User: The target is [ribosomal protein bS18]-alanine N-acetyltransferase: MTGDDVPAVMELERALFPEDAWSENMLREELGARGRSYVVAETGDALVGYAGLRSVPPEGDVQTMAVARPVWGRGIGRALLAELLDRADRDGVTHMFLEVRDDNPRAQDLYARFGFRQIGVRRGYYKGADAIVMRRVATAGPESGEAEERA

The starting nanobody is: EVQLVESGGGLVQPGRSLTLSCAASGFTVSTYNMGWYRQAPGKQRELVALIAGDITRYADSVKGRFTISRDNAKNSIYLQMNSLRPEDTALYYCAKGPNGGERKGRPSNRYWGQGTQVTVSS

Folding the sequences together gives this model.
């Protein structure tokens, strides 16, 4: 994600986070902050998703996952998450964390497929909803660890 | 303005069926995660069913008996309740959840309807 992507990202931001959208200024600050890595997904010339990583090795966080609803089921969320995890691995992140709403089964299922497992719940964190806290522990490296588990 | 109006509740005998409806206005139901929740007297409100795009999820206590569905043309969601038991007695609420974005540390609203009473009794 670059500064040139910001206008299109802001359209999605307002559509997907209608009550708590970042301002354009907040997004530009986040994009420029140290340890941040933001990526976009495009189909043709249309921006259809974005995601953000906060990397403070050996820990990292999935800050944002956002995919336009018309393109759900096309592997966009999977591609975005895979890119964040690849960047996190290159940064030396071994423990990835995220928070997901209890009423968002699609996101929970996606994260579980990538090895995120529930480690806690923050009750009442969202108005009328709980936040599920999930963690992924990376393998010891590309040439070692649990290479036999998945190809 | 977001509004959710539940209907279809009533008094029924054990083993019978009911269909609950939730008519939505002020937003398009297909663009949000939607759900049914219930609250029995003296208990906390609990999840019954969620629908999110083509994914559905159910509480273990209702799995195989209840089915959530969506009708985009009527901007409504439904809960088909089969093989009703006395422990299904509760006030049932329709709820509007998120529309597909997730962000760490950012609370957002869940909206509720007024509820429709389901009483399962012989």
């Amino acid at each position: 994600m670059t500064g040139d992507d910001v206008p299109a990202v802001m359209e999605l931001e307002r559509a997907l986070f209608p009550e708590d959208a970042w301002s354009e200024n907040m997004l530009r600050e986040e994009l420029g902050a140290r340890g941040r890595s933001y990526v976009v997904a495009e189909t043709g010339d249309a921006l259809v998703g974005y995601a953000g990583l906060r990397s403070v090795p050996p820990e990292g966080d999935v800050q944002t996952m956002a995919v336009a609803r018309p393109v759900w089921g096309r592997g966009i969320g999977r591609a975005l998450l895979a890119e964040l995890l690849d960047r996190a691995d290159r940064d030396g992140v071994t423990h990835m964390f995220l928070e997901v709403r209890d009423d968002n089964p699609r996101a929970q299922d996606l994260y579980a497929r990538f090895g995120f497992r529930q480690i806690g719940v923050r009750r009442g964190y969202y108005k009328g909803a709980d936040a599920i806290v999930m963690r992924r522990v990376a393998t010891a490296g590309p040439e070692s660890g649990e290479a036999e588990e998945r190809a | 303005e977001v509004q959710l109006v539940e209907s279809g509740g009533g008094l029924v005998q054990p083993g019978r069926s009911l269909t609950l409806s939730c008519a939505a206005s002020g937003f398009t139901v297909s663009t949000y995660n939607m759900g049914w929740y219930r609250q029995a007297p003296g208990k906390q409100r609990e999840l019954v069913a969620l629908i999110a795009g083509d994914i559905t999820r159910y509480a273990d206590s209702v799995k195989g008996r209840f089915t959530i569905s969506r009708d985009n043309a009527k901007n409504s969601i439904y809960l088909q309740m089969n093989s009703l038991r006395p422990e299904d007695t509760a006030l049932y609420y329709c709820a509007k959840g998120p529309n597909g974005g997730e962000r760490k540390g950012r609370p957002s609203n869940r909206y509720w309807g007024q509820g429709t009473q389901v009483t399962v009794s012989s």

How does it sit on the target?

Reply: With each chain numbered sequentially, CDR1 touches target R69 and D103, while CDR2 rests on target P105. CDR3 reaches the target strand at Q63 to M65 and the loops around E19, D103 and K127. All structures and effects on binding here are computed predictions, not measurements.

User: Binder P98 lies against target R101 and D103, N99 touches target A15 and L16, and E102 hydrogen-bonds to target M65, R101 and N104. What do P98M, N99D and E102F do together?

Reply: They are predicted to impair binding. No reliable pose emerges, and the blame cannot be assigned to any one mutation.

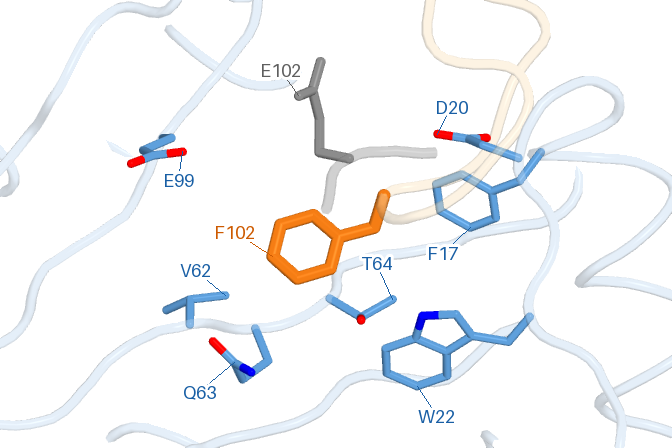
E102F laid onto the earlier pose, with the old side chain gray, the new orange, and target residues including F17 and W22 blue. Only one of the repeated predictions is pictured each time, with dashes for its possible hydrogen bonds; only those that persist from model to model count as bonds in the text.

User: Binder R110 forms salt bridges with target D102 and D103. What about R110D?

Reply: The modelled interaction gets weaker. The pose is uncertain, but aspartate would probably repel the acidic pair that arginine attracts.

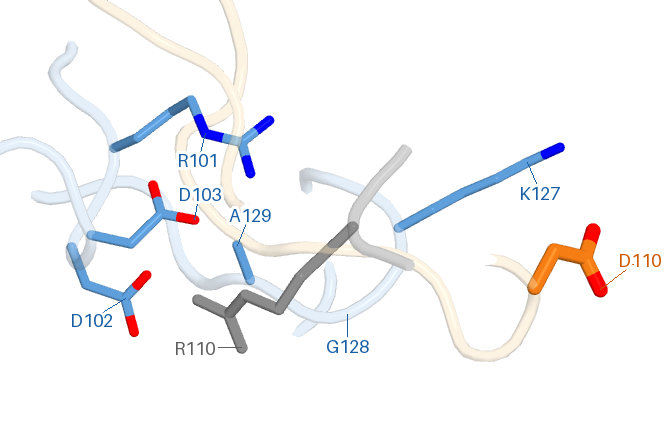
R110D laid onto the earlier pose, beside target D102 and D103.

User: And Y32L, where the tyrosine only grazes target P18 and R69?

Reply: The predicted effect is negative, with no dependable pose. Such light contacts do not explain the loss.

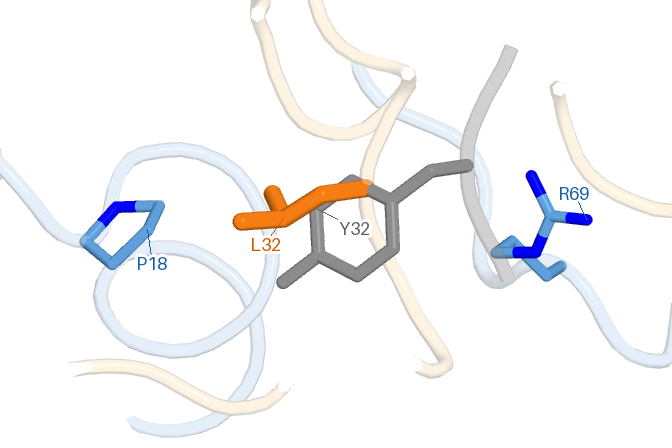
Y32L with target P18 and R69.

User: Next to binder E102, R103 pairs with target E13 and lies on F17 and W22, while K104 pairs with target D61. How do E102I, R103F and K104A fare?

Reply: The modelled interaction gets much stronger, making this the incumbent. Binder I102 meets target L16 and F17, F103 settles among target M65, V67, A107 and L110, and A104 rests on target T64. Binder G101 gains a backbone hydrogen bond to target V67, while F103 and A104 bond to target M65. The loop seems to shift and bury the ring in a hydrophobic pocket, though this round isolates no single mutation.

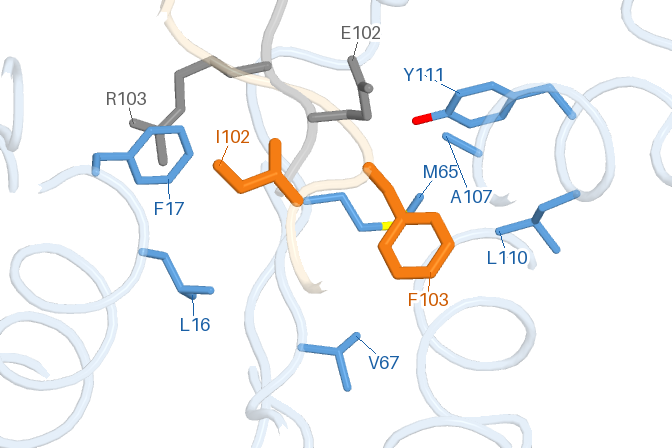
R103F and E102I, with the old binder laid onto the new pose, near target F17, M65 and L110.

User: Binder L50 sits against target D103 and P105. What happens with L50R?

Reply: It is predicted to impair binding severely, and the binder cannot be placed with confidence. Arginine may be too long for this spot, despite the nearby acid.

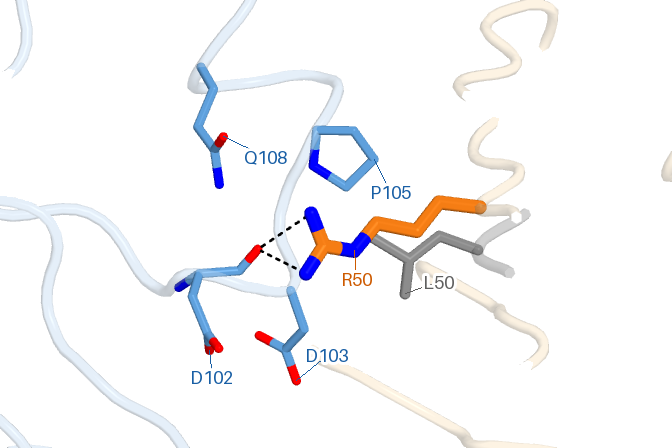
L50R with target D103 and P105.

User: Binder R110 also lies along target G128 and A129, besides making its salt bridges. What does R110Y do?

Reply: The predicted effect is strongly negative. There is no trustworthy pose, but a neutral ring cannot form those salt bridges, which suggests that charge matters here.

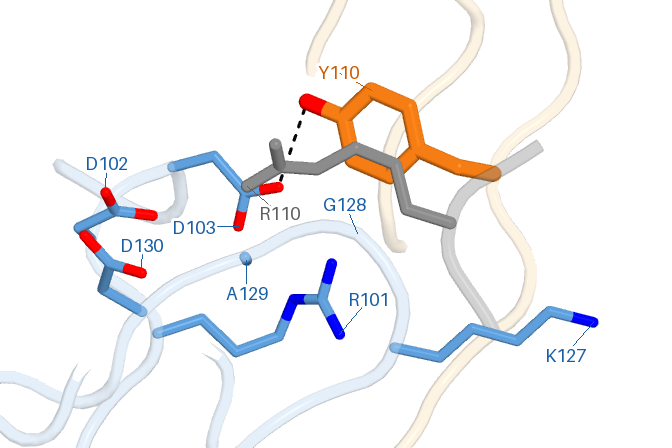
R110Y with target D102, D103 and G128.

User: What about G105S? The glycine only brushes target F17, Q63, T64 and Y126.

Reply: The modelled interaction gets weaker. Serine adds hydrogen bonds to target E99 and Y126, but binder A104 loses its bond to target T64. The loop may need glycine's backbone freedom.

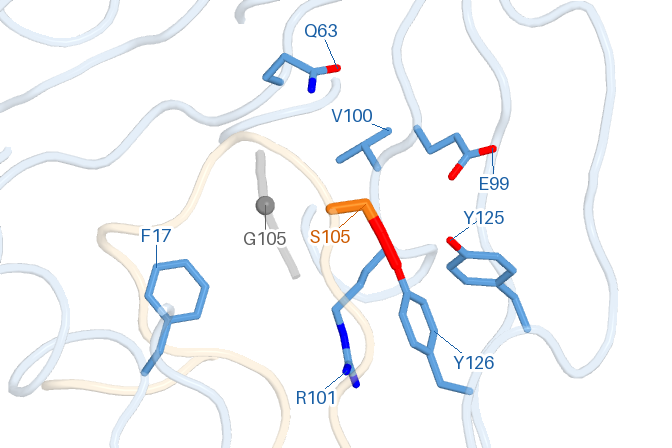
G105S with target E99, V100 and Y126.

User: Binder A104 rests on target T64, with backbone bonds to T64 and M65. How does A104V compare?

Reply: It is predicted to improve binding and is carried forward. Valine stays against target T64 without those bonds, while binder G105 gains a bond to target E99 and binder R106 one to target T64. A small branched side chain probably seats the loop better.

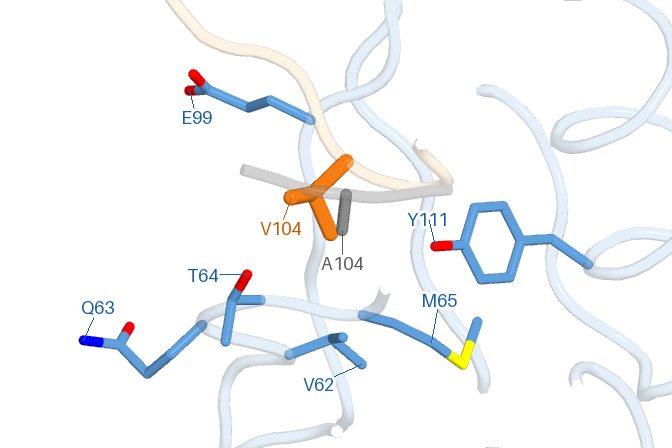
A104V with target V62, T64 and E99.

User: Binder F103 nestles among target M65, V67, A107 and L110. What follows from F103L?

Reply: The predicted effect is negative. Leucine keeps the backbone bonds to target M65 and Y111 but no longer reaches V67 or L110, so it likely underfills the pocket.

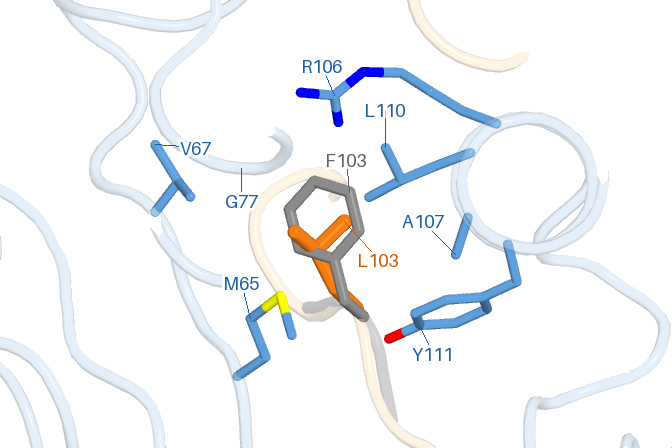
F103L with target M65, V67, A107 and L110.

User: And V104Y, replacing the valine that lies on target T64?

Reply: This is predicted to impair binding. Tyrosine spreads across target V62, Q63, T64 and L98, but its bulk may strain the loop's fit. Broader contact need not be better contact.

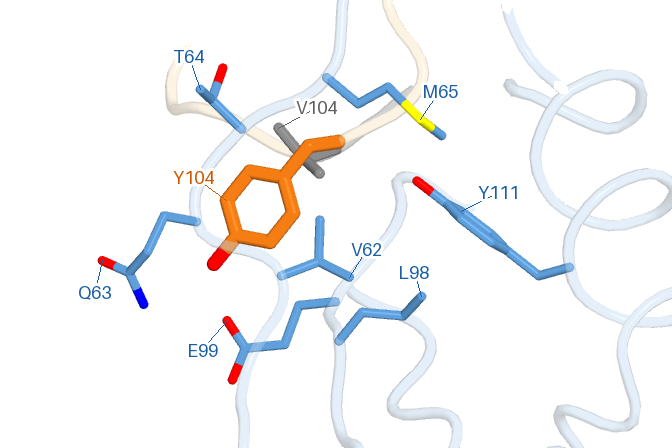
V104Y with target V62, T64 and L98.

User: Binder I102 touches target L16 and F17, and its backbone bonds to target N104. What does I102E do?

Reply: The modelled interaction gets stronger, so the starting glutamate returns to the incumbent. It keeps the contacts with target F17 and N104 but leaves L16, while binder V104 gains target V62. These changes do not clearly explain the gain, though the result suggests isoleucine was not what helped the earlier triple mutation.

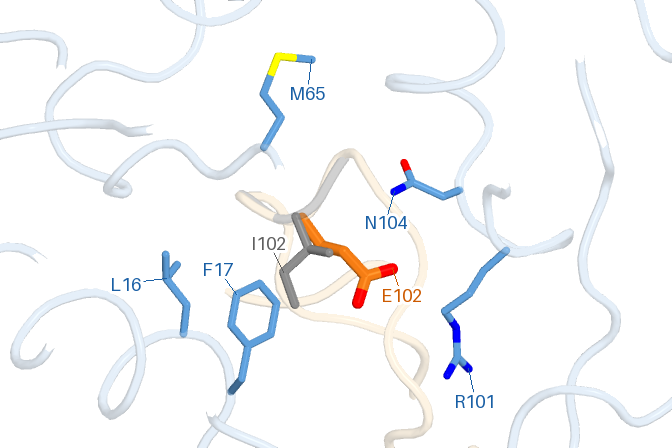
I102E with target L16, F17 and N104.

User: Binder L50 contacts target D103 and P105, N99 touches target L16, and S108 hydrogen-bonds to target D20 and R101. What about L50V, N99G and S108G?

Reply: The predicted effect is strongly negative. Binder V50 keeps its partners, but G99 leaves target L16 and G108 loses the bonds to target R101. Binder S30 also lets go of target R69. Trimming these side chains together probably removes support across the interface.

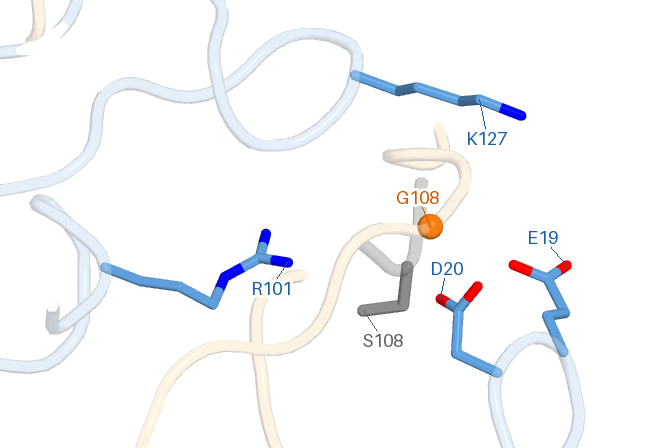
S108G with target D20 and R101.

User: Binder S30 bonds to target R69, P98 lies on target R101 and D103, and R110 holds the acidic pair. How do S30I, P98K and R110Y fare?

Reply: The modelled interaction gets much weaker. Binder K98 gains a salt bridge to target D20, but I30 loses its hydrogen bond and Y110 retains only target G128. R110Y is damaging alone, so it plausibly contributes here.

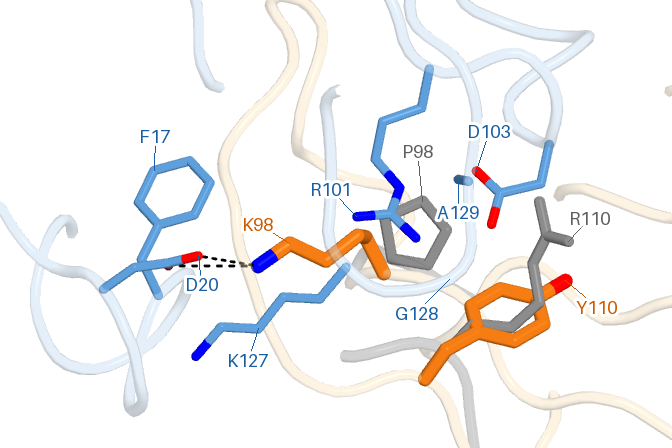
R110Y and P98K with target D20, D103 and G128.

User: Binder R106 pairs with target E13 and lies on F17 and W22, P107 touches target D20, and R110 bridges to target D102 and D103. What do R106F, P107L and R110S do?

Reply: They are predicted to impair binding greatly, leaving the pose unresolved. Removing both arginines from their acidic partners is a likely cause, though the individual effects cannot be separated.

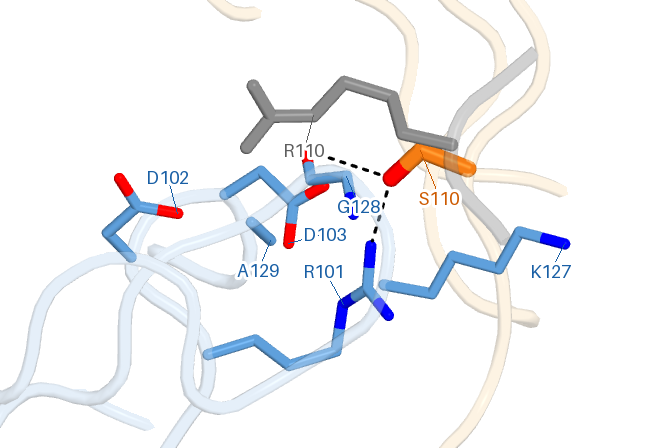
R110S with target D102, D103 and K127.

User: Binder N109 touches target K127, and its backbone bonds to target E19. What about N109D?

Reply: The predicted effect is negative. Aspartate forms a salt bridge with target K127, but loses the bond to E19 and puts a like charge beside it. That cost seems to outweigh the new pairing.

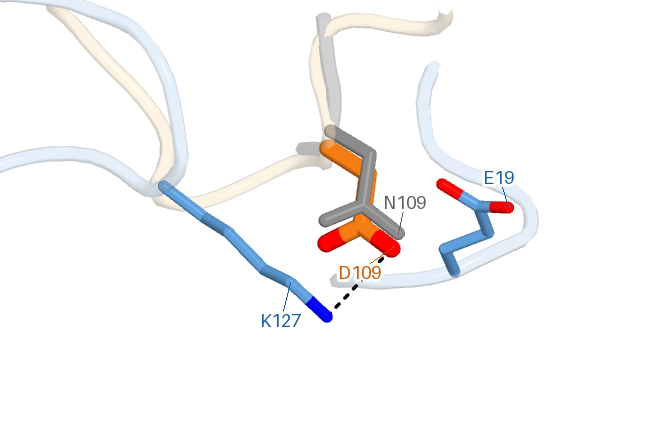
N109D with target E19 and K127.

User: Binder S30, N99 and P107 contact target R69, L16 and D20, respectively. What happens with S30Q, N99V and P107W?

Reply: The modelled interaction gets far weaker. Binder V99 adds target F17 and W72, and W107 reaches target Y125 and Y126. However, binder Q30 loses the bond to target R69, and G101 its bond to target V67. The new side chains may together pull CDR3 out of position.

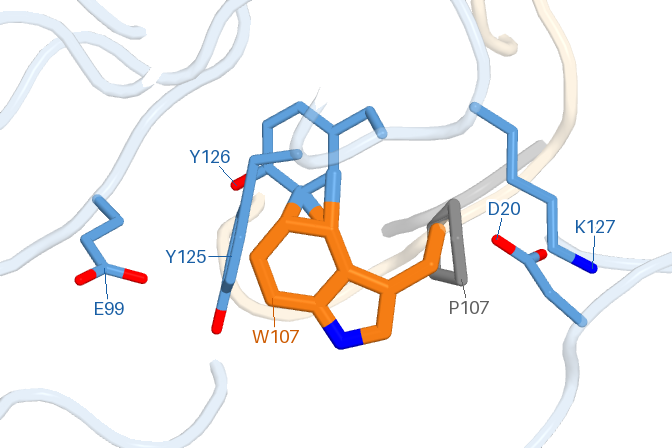
P107W with target D20, Y125 and Y126.

User: Which design comes out best, and what does this target want?

Reply: The best carries R103F and K104V relative to the start, and is predicted to bind far better: EVQLVESGGGLVQPGRSLTLSCAASGFTVSTYNMGWYRQAPGKQRELVALIAGDITRYADSVKGRFTISRDNAKNSIYLQMNSLRPEDTALYYCAKGPNGGEFVGRPSNRYWGQGTQVTVSS

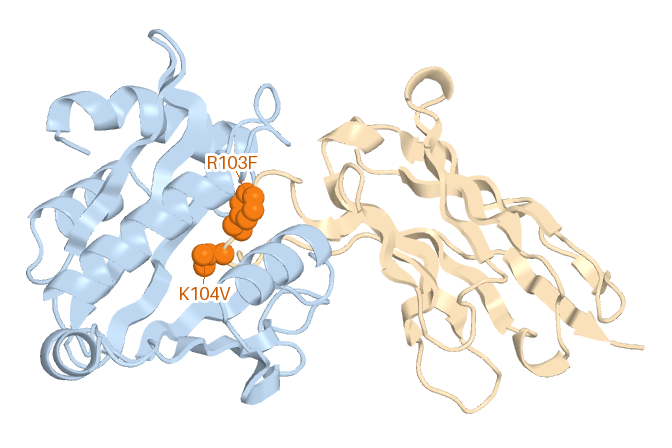
The final complex, with the target pale blue, the binder pale orange and side chains that differ from the start as orange spheres.

The predictions favor a CDR3 whose backbone pairs with target M65, V67 and E99. On the binder, they favor phenylalanine at 103 to fill the hydrophobic pocket, valine over alanine or tyrosine at 104, glycine at 105, and glutamate over isoleucine at 102. Binder R110 supplies positive charge for target D102 and D103, and binder R106 appears to do likewise for target E13, although it is never changed alone. Around this core, they favor keeping binder Y32, L50 against target P105, and the hydrogen-bonding S30 and S108, though the serines change only alongside other residues. They disfavor aspartate at binder 109, arginine at 50, and every replacement tried for R110.